The target is the DAC domain of the DNA integrity scanning protein DisA from Clostridium botulinum.

Target sequence: DKELMNILKIMAPGTPLREGLENILRAKTGGLLILGDSDQILKLVDGGFKINSEYSPSYVYELAKMDGSIVLSSDLKKILCANAQLIPDSSIPTFETGTRHRTADRVAKQTGAIVIAISQRRNIITVYKGGIKYVLRDS

Starting nanobody, numbered sequentially along the chain: EVQLVESGGGLVQPGRSLTLSCAASGSISNTLFQGWYRQAPGKQRELVAAIISSLLIYADSVKGRFTISRDNAKNSIYLQMNSLRPEDTALYYCARVYRGADRRLYWGQGTQVTVSS

The two are predicted to dock like this:
């Protein structure tokens, strides 16, 4: 309940994070973002390239045009890496059908991190955290 | 085949300047990301500066001292390094990411920059 409220606050319309997600959605590139830089999270990250830049809605818009995922710092102030594959434990159950959304659900369950999947085909933003699934649409 | 070739490295005294160049061969019309990384002995490779589309990114440690630029006609990017410090000593690499199915970051061979008295 408190965690859901925190998720809704950082995803609120007008926040820098929400602006970035909506930019990605409008670009119709799809996206996969994970919020957090714990060792548990970083162990699941394979490949990609390090950036360590400040967060910007314009930067994630451009970075999402690449395949793979974008890793943001826990305080949401930095983009740590992009073009990375997330490799969760495949034994973790999920009811999702698409590869991006299955990966997001499993990573969120495994790590407790907030993971965001953006579907250009469905025009939706889906947020996963520890078994909680929350679907956002363009404002 | 795309090849990236860096040049312009060398030994310089603290406070001086250098310009690094990176020329790319092959087709690069689909470039999404291009930039400079550096790796000091015993350290991990870190981003120095990059161009994403029309946006510029700089590492905090080089802001105000380094400037990235590009020349599309020469298929090249540059790194102007001013007010060099000993901690800027590293092997400098250029890197690119292209649009398409290939998700690889392409690297040059590197050019050494050494800043010492």
């Amino acid at each position: 309940d408190k965690e859901l409220m925190n998720i809704l606050k950082i995803m609120a319309p007008g926040t820098p994070l929400r602006e970035g997600l909506e930019n990605i959605l409008r670009a119709k590139t799809g996206g996969l973002l994970i919020l957090g830089d714990s060792d548990q999270i970083l162990k699941l990250v394979d490949g990609g390239f390090k950036i360590n830049s400040e967060y910007s809605p314009s930067y994630v818009y451009e970075l999402a045009k690449m395949d793979g995922s974008i890793v943001l710092s826990s305080d949401l102030k930095k983009i740590l890496c992009a073009n990375a594959q997330l490799i969760p434990d495949s034994s973790i159950p999920t009811f999702e059908t698409g590869t991006r959304h299955r990966t997001a659900d499993r990573v969120a369950k495994q790590t407790g991190a907030i993971v965001i999947a953006i579907s250009q085909r469905r025009n939706i933003i889906t947020v996963y955290k520890g078994g909680i699934k929350y679907v956002l649409r363009d404002s | 085949e795309v090849q990236l070739v860096e040049s312009g490295g060398g030994l310089v005294q603290p406070g001086r300047s250098l310009t690094l160049s990176c020329a790319a061969s092959g087709s690069i019309s689909n470039t999404l990301f291009q930039g400079w990384y550096r790796q000091a002995p015993g350290k991990q490779r870190e981003l120095v500066a990059a161009i994403i589309s029309s946006l510029l990114i700089y590492a905090d440690s080089v802001k105000g001292r380094f400037t990235i630029s590009r020349d599309n006609a020469k298929n090249s990017i540059y790194l102007q390094m001013n007010s060099l410090r000993p901690e800027d000593t590293a092997l400098y690499y250029c890197a690119r990411v292209y649009r398409g199915a290939d998700r690889r970051l392409y690297w040059g061979q590197g050019t050494q920059v050494t800043v010492s008295s």

All structures and binding effects here were computed, and none was measured.

The first variant, I52V in the binder's CDR2, was predicted to bind comparably to the starting design. Valine, one carbon shorter, still lay against the target's helical residues E62 and L63. Binder S53 gained a hydrogen bond to target E62, while binder L55 and I57 lost contact with target S58 and Y59, respectively. The starting design remained the current lead.

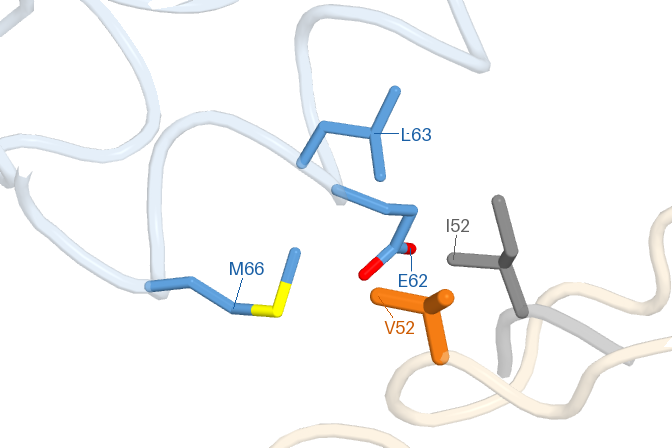
I52V with target E62, L63 and M66, showing the old side chain in gray, the new one in orange and target residues in blue. These views use one predicted model apiece and draw its polar contacts as dashes; the discussion ignores those that don't recur across predictions.

Predicted affinity with L56A, I57V and R103V was essentially unaltered. Binder position 56 lost its backbone hydrogen bond to target Y59, although V57 still touched that ring. In CDR3, V103 rested on target M66, whereas the arginine had met D67. Contacts elsewhere were both gained and lost, and the changes were not kept.

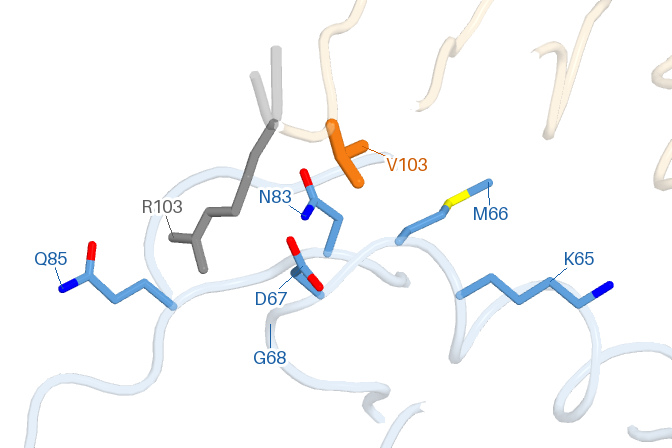
R103V with target K65, M66, D67, G68, N83 and Q85.

The binder with Y98K, R99L and A101S was a slightly stronger predicted hit than the current lead, and replaced it. Binder R99 had put a positive charge near target K65, and leucine made a packing contact with that lysine instead. Position 98 had no stable target contact before or after, and position 101 only grazed target D67. Relief of charge repulsion is therefore a plausible explanation, though R99L was never tested alone.

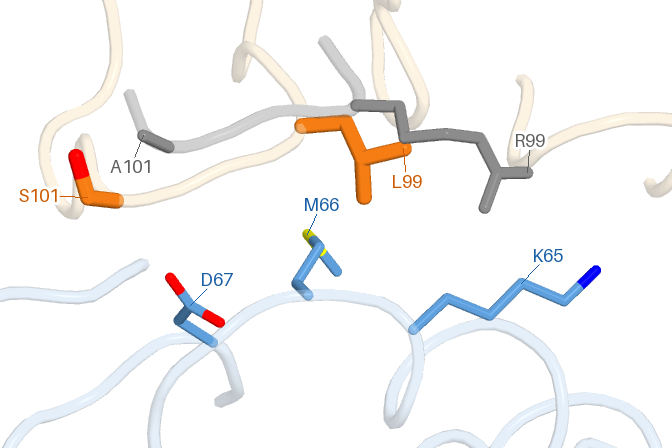
R99L and A101S with target K65, M66 and D67.

Introducing L32H and R103G gave tighter modelled binding, and both changes were carried forward. In CDR1, histidine preserved the leucine's contacts with target K65 and M66 and also reached E62, hydrogen bonding to its backbone. Glycine at 103 gave up the contact with target D67 and only brushed N83. The gain could have come from the new contacts, from removing a bulky arginine, or from both.

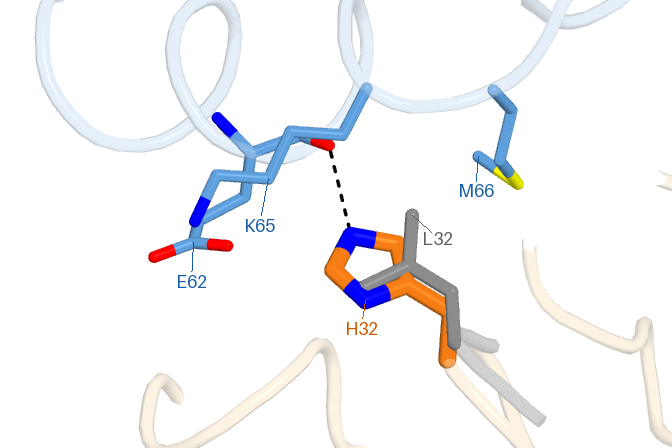
L32H with target E62, K65 and M66.

The next variant combined H32L with I52V, and the predicted outcome was a steep decline in binding. In the current lead, H32 sat against target E62, K65 and M66, and I52 against E62 and L63. The variant could not be placed reliably on the target, so there were no new contacts to interpret. Altering two residues facing the same helix may have been too disruptive, and the pair was dropped.

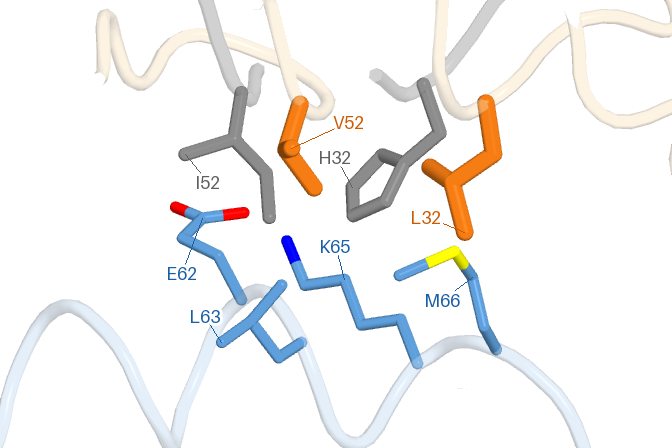
H32L and I52V with target E62, L63, K65 and M66.

The computed effect of I52V with G103R was strongly unfavorable. V52 retained its contacts with target E62 and L63. The restored arginine touched target D67 and Q85, and hydrogen bonded to Q85 and the backbone of N83. However, binder H32 and S53 stopped packing against target E62, and binder F33 moved from target F49 to M66. The arginine may have won its contacts at the expense of more useful ones, though the valine could share responsibility. Neither change was kept.

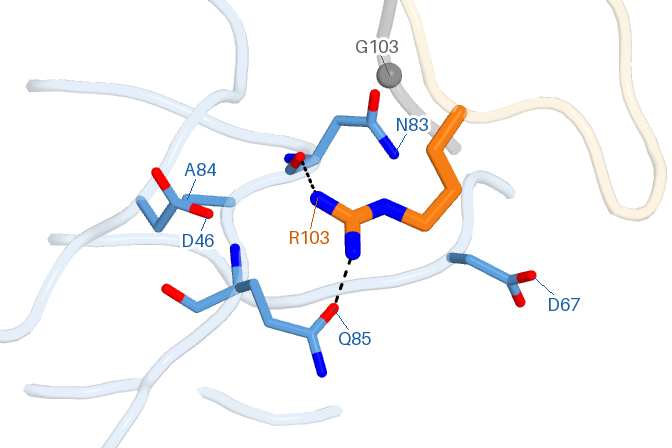
G103R with target D46, D67, N83, A84 and Q85.

Computationally, the variant carrying I52V, S53G and R104K bound less well than the current lead and was set aside. Without its side chain, binder position 53 hardly reached target E62, and binder L56 lost its backbone hydrogen bond to target Y59. V52 kept the isoleucine's partners, while K104 only skimmed target N83. A smaller, more flexible CDR2 may have fitted the helix less well.

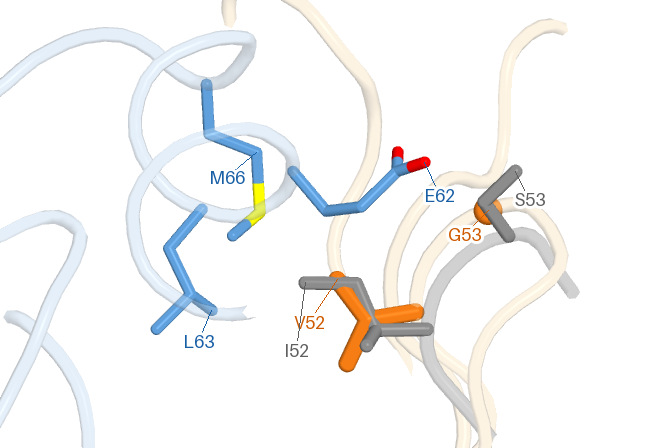
I52V and S53G with target E62, L63 and M66.

For R104K alone, predicted affinity was about the same, and arginine stayed. Neither positively charged side chain held a lasting contact with the target, although some packing shifted elsewhere. This suggests that the previous loss owed more to the CDR2 changes.

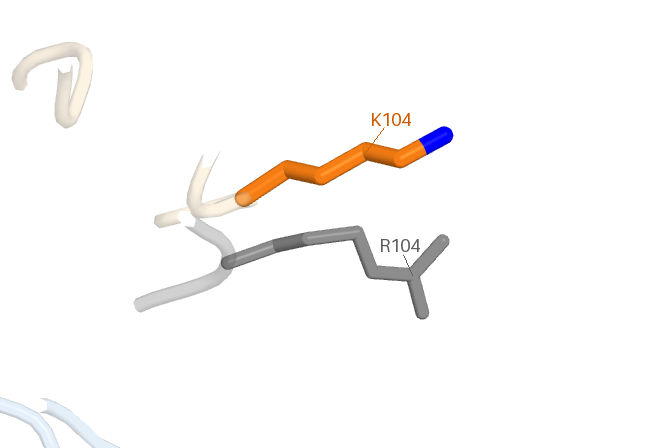
R104K, with no target residue near enough to be drawn.

The binder with H32F and D102H was a weaker predicted hit than the current lead and was not retained. Phenylalanine still covered target E62, K65 and M66, but its ring could not supply histidine's hydrogen bond. H102 gained a backbone-to-backbone hydrogen bond with target G48. Meanwhile, binder S53, L55 and V97 lost packing against target E62, Y59 and M66, respectively, which hints that one or both changes disturbed the wider fit.

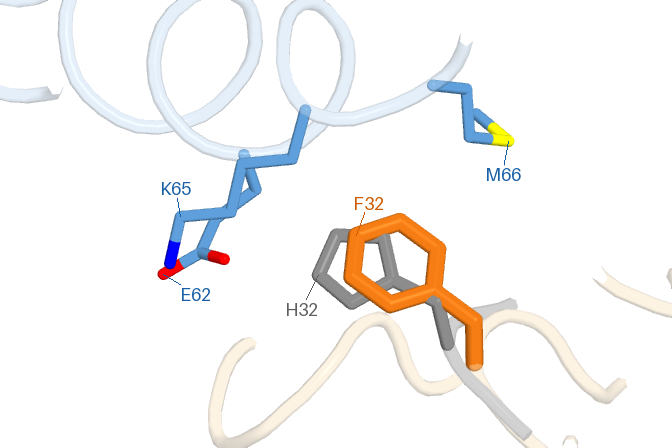
H32F with target E62, K65 and M66.

Introducing I57F loosened modelled binding, so isoleucine was kept. The ring maintained contact with target Y59 and reached the target's own S53, but binder I52 came away from target E62. The extra bulk may have shifted CDR2 along the helix, at a cost that new contacts elsewhere did not repay.

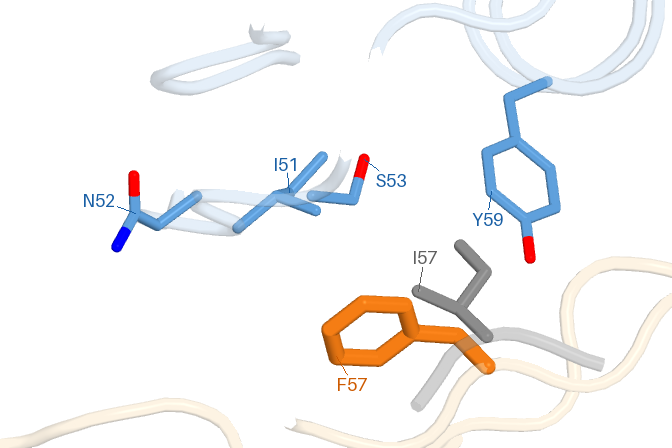
I57F with target I51, N52, S53 and Y59.

The next change was F33Y in CDR1, and predicted binding fell sharply. Binder F33 had rested against target F49, whereas the tyrosine variant yielded no dependable bound structure and was discarded. Tyrosine adds only a hydroxyl, so this hydrophobic spot probably lacked either room or a hydrogen-bonding partner for it.

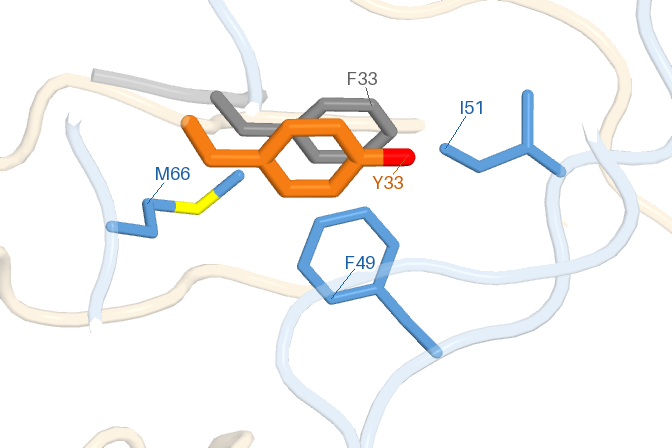
F33Y with target F49, I51 and M66.

The computed effect of G100N was neutral. In CDR3, glycine had made only glancing contact with target D67, and asparagine did likewise with K65. The position appeared peripheral, and the current lead stood.

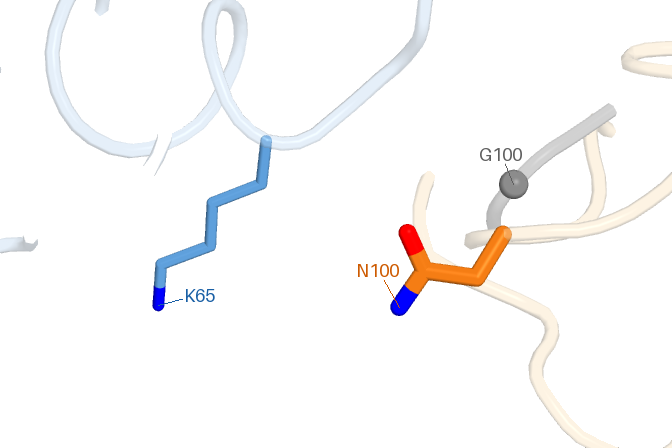
G100N with target K65.

The variant carrying F33E was predicted to bind far less well than the current lead and was rejected. No trustworthy complex emerged once the ring facing target F49 became a carboxylate. Burying a charge among nonpolar groups is costly, and together with F33Y this suggests that position 33 needs a fully nonpolar side chain.

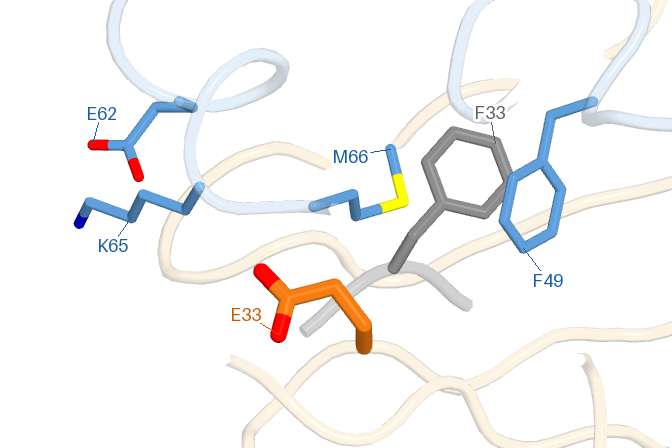
F33E with target F49, E62, K65 and M66.

Predicted affinity with H32I improved, and this variant became the current lead. Isoleucine packed against target K65 and M66 but gave up histidine's contacts with E62, including the hydrogen bond. Binder S53 now hydrogen bonded to target E62, and binder F33 reached target I51. Binder Q44 lost its hydrogen bond to target K50, and binder L99 its contact with target K65. Histidine's hydrogen bond was thus dispensable. Since leucine and phenylalanine had appeared in weaker variants, albeit alongside other changes, isoleucine's beta-branched shape may matter more than hydrophobicity alone.

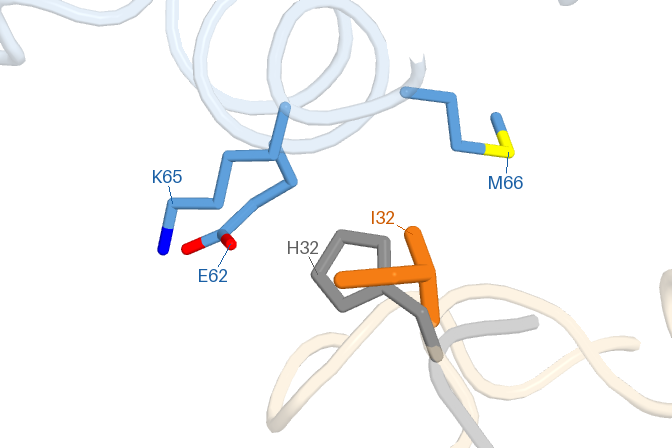
H32I with target E62, K65 and M66.

That variant was the best overall, carrying L32I, Y98K, R99L, A101S and R103G, and its predicted binding was far better than the starting design's.

Final sequence: EVQLVESGGGLVQPGRSLTLSCAASGSISNTIFQGWYRQAPGKQRELVAAIISSLLIYADSVKGRFTISRDNAKNSIYLQMNSLRPEDTALYYCARVKLGSDGRLYWGQGTQVTVSS

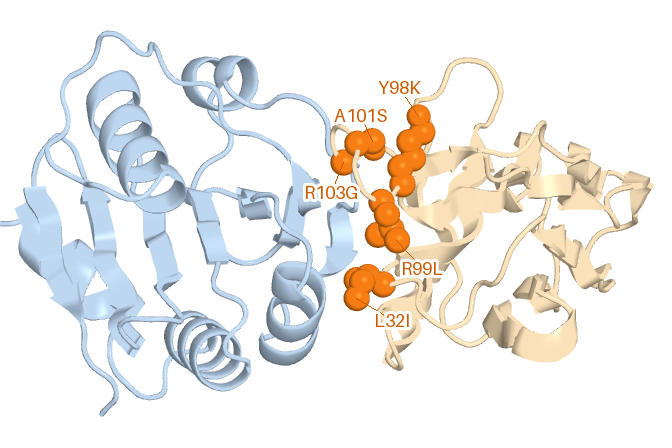
The final complex, with the target in pale blue, the binder in pale orange and side chains that differ from the start as orange spheres.

For this target, the predictions favor nonpolar cover over loop residues F49 and I51, supplied by binder F33, L47, V97 and L105. Phenylalanine was clearly preferred at 33, and isoleucine at 32 suited target K65 and M66. Along the target helix from S58 to L63, they favor the aliphatic I52, L55 and I57 of CDR2, with binder S53 offering a hydrogen bond to target E62. In the final model, framework Y37 also hydrogen bonded to the backbone of target K50 and framework K63 formed a salt bridge with target E54, though neither was varied.

The predictions argue against a hydroxyl or negative charge at binder position 33 and against phenylalanine at 57. More tentatively, because those changes came in groups, they favor an uncharged residue at 99 near target K65, glycine over arginine at 103, and leaving I52 and S53 untrimmed.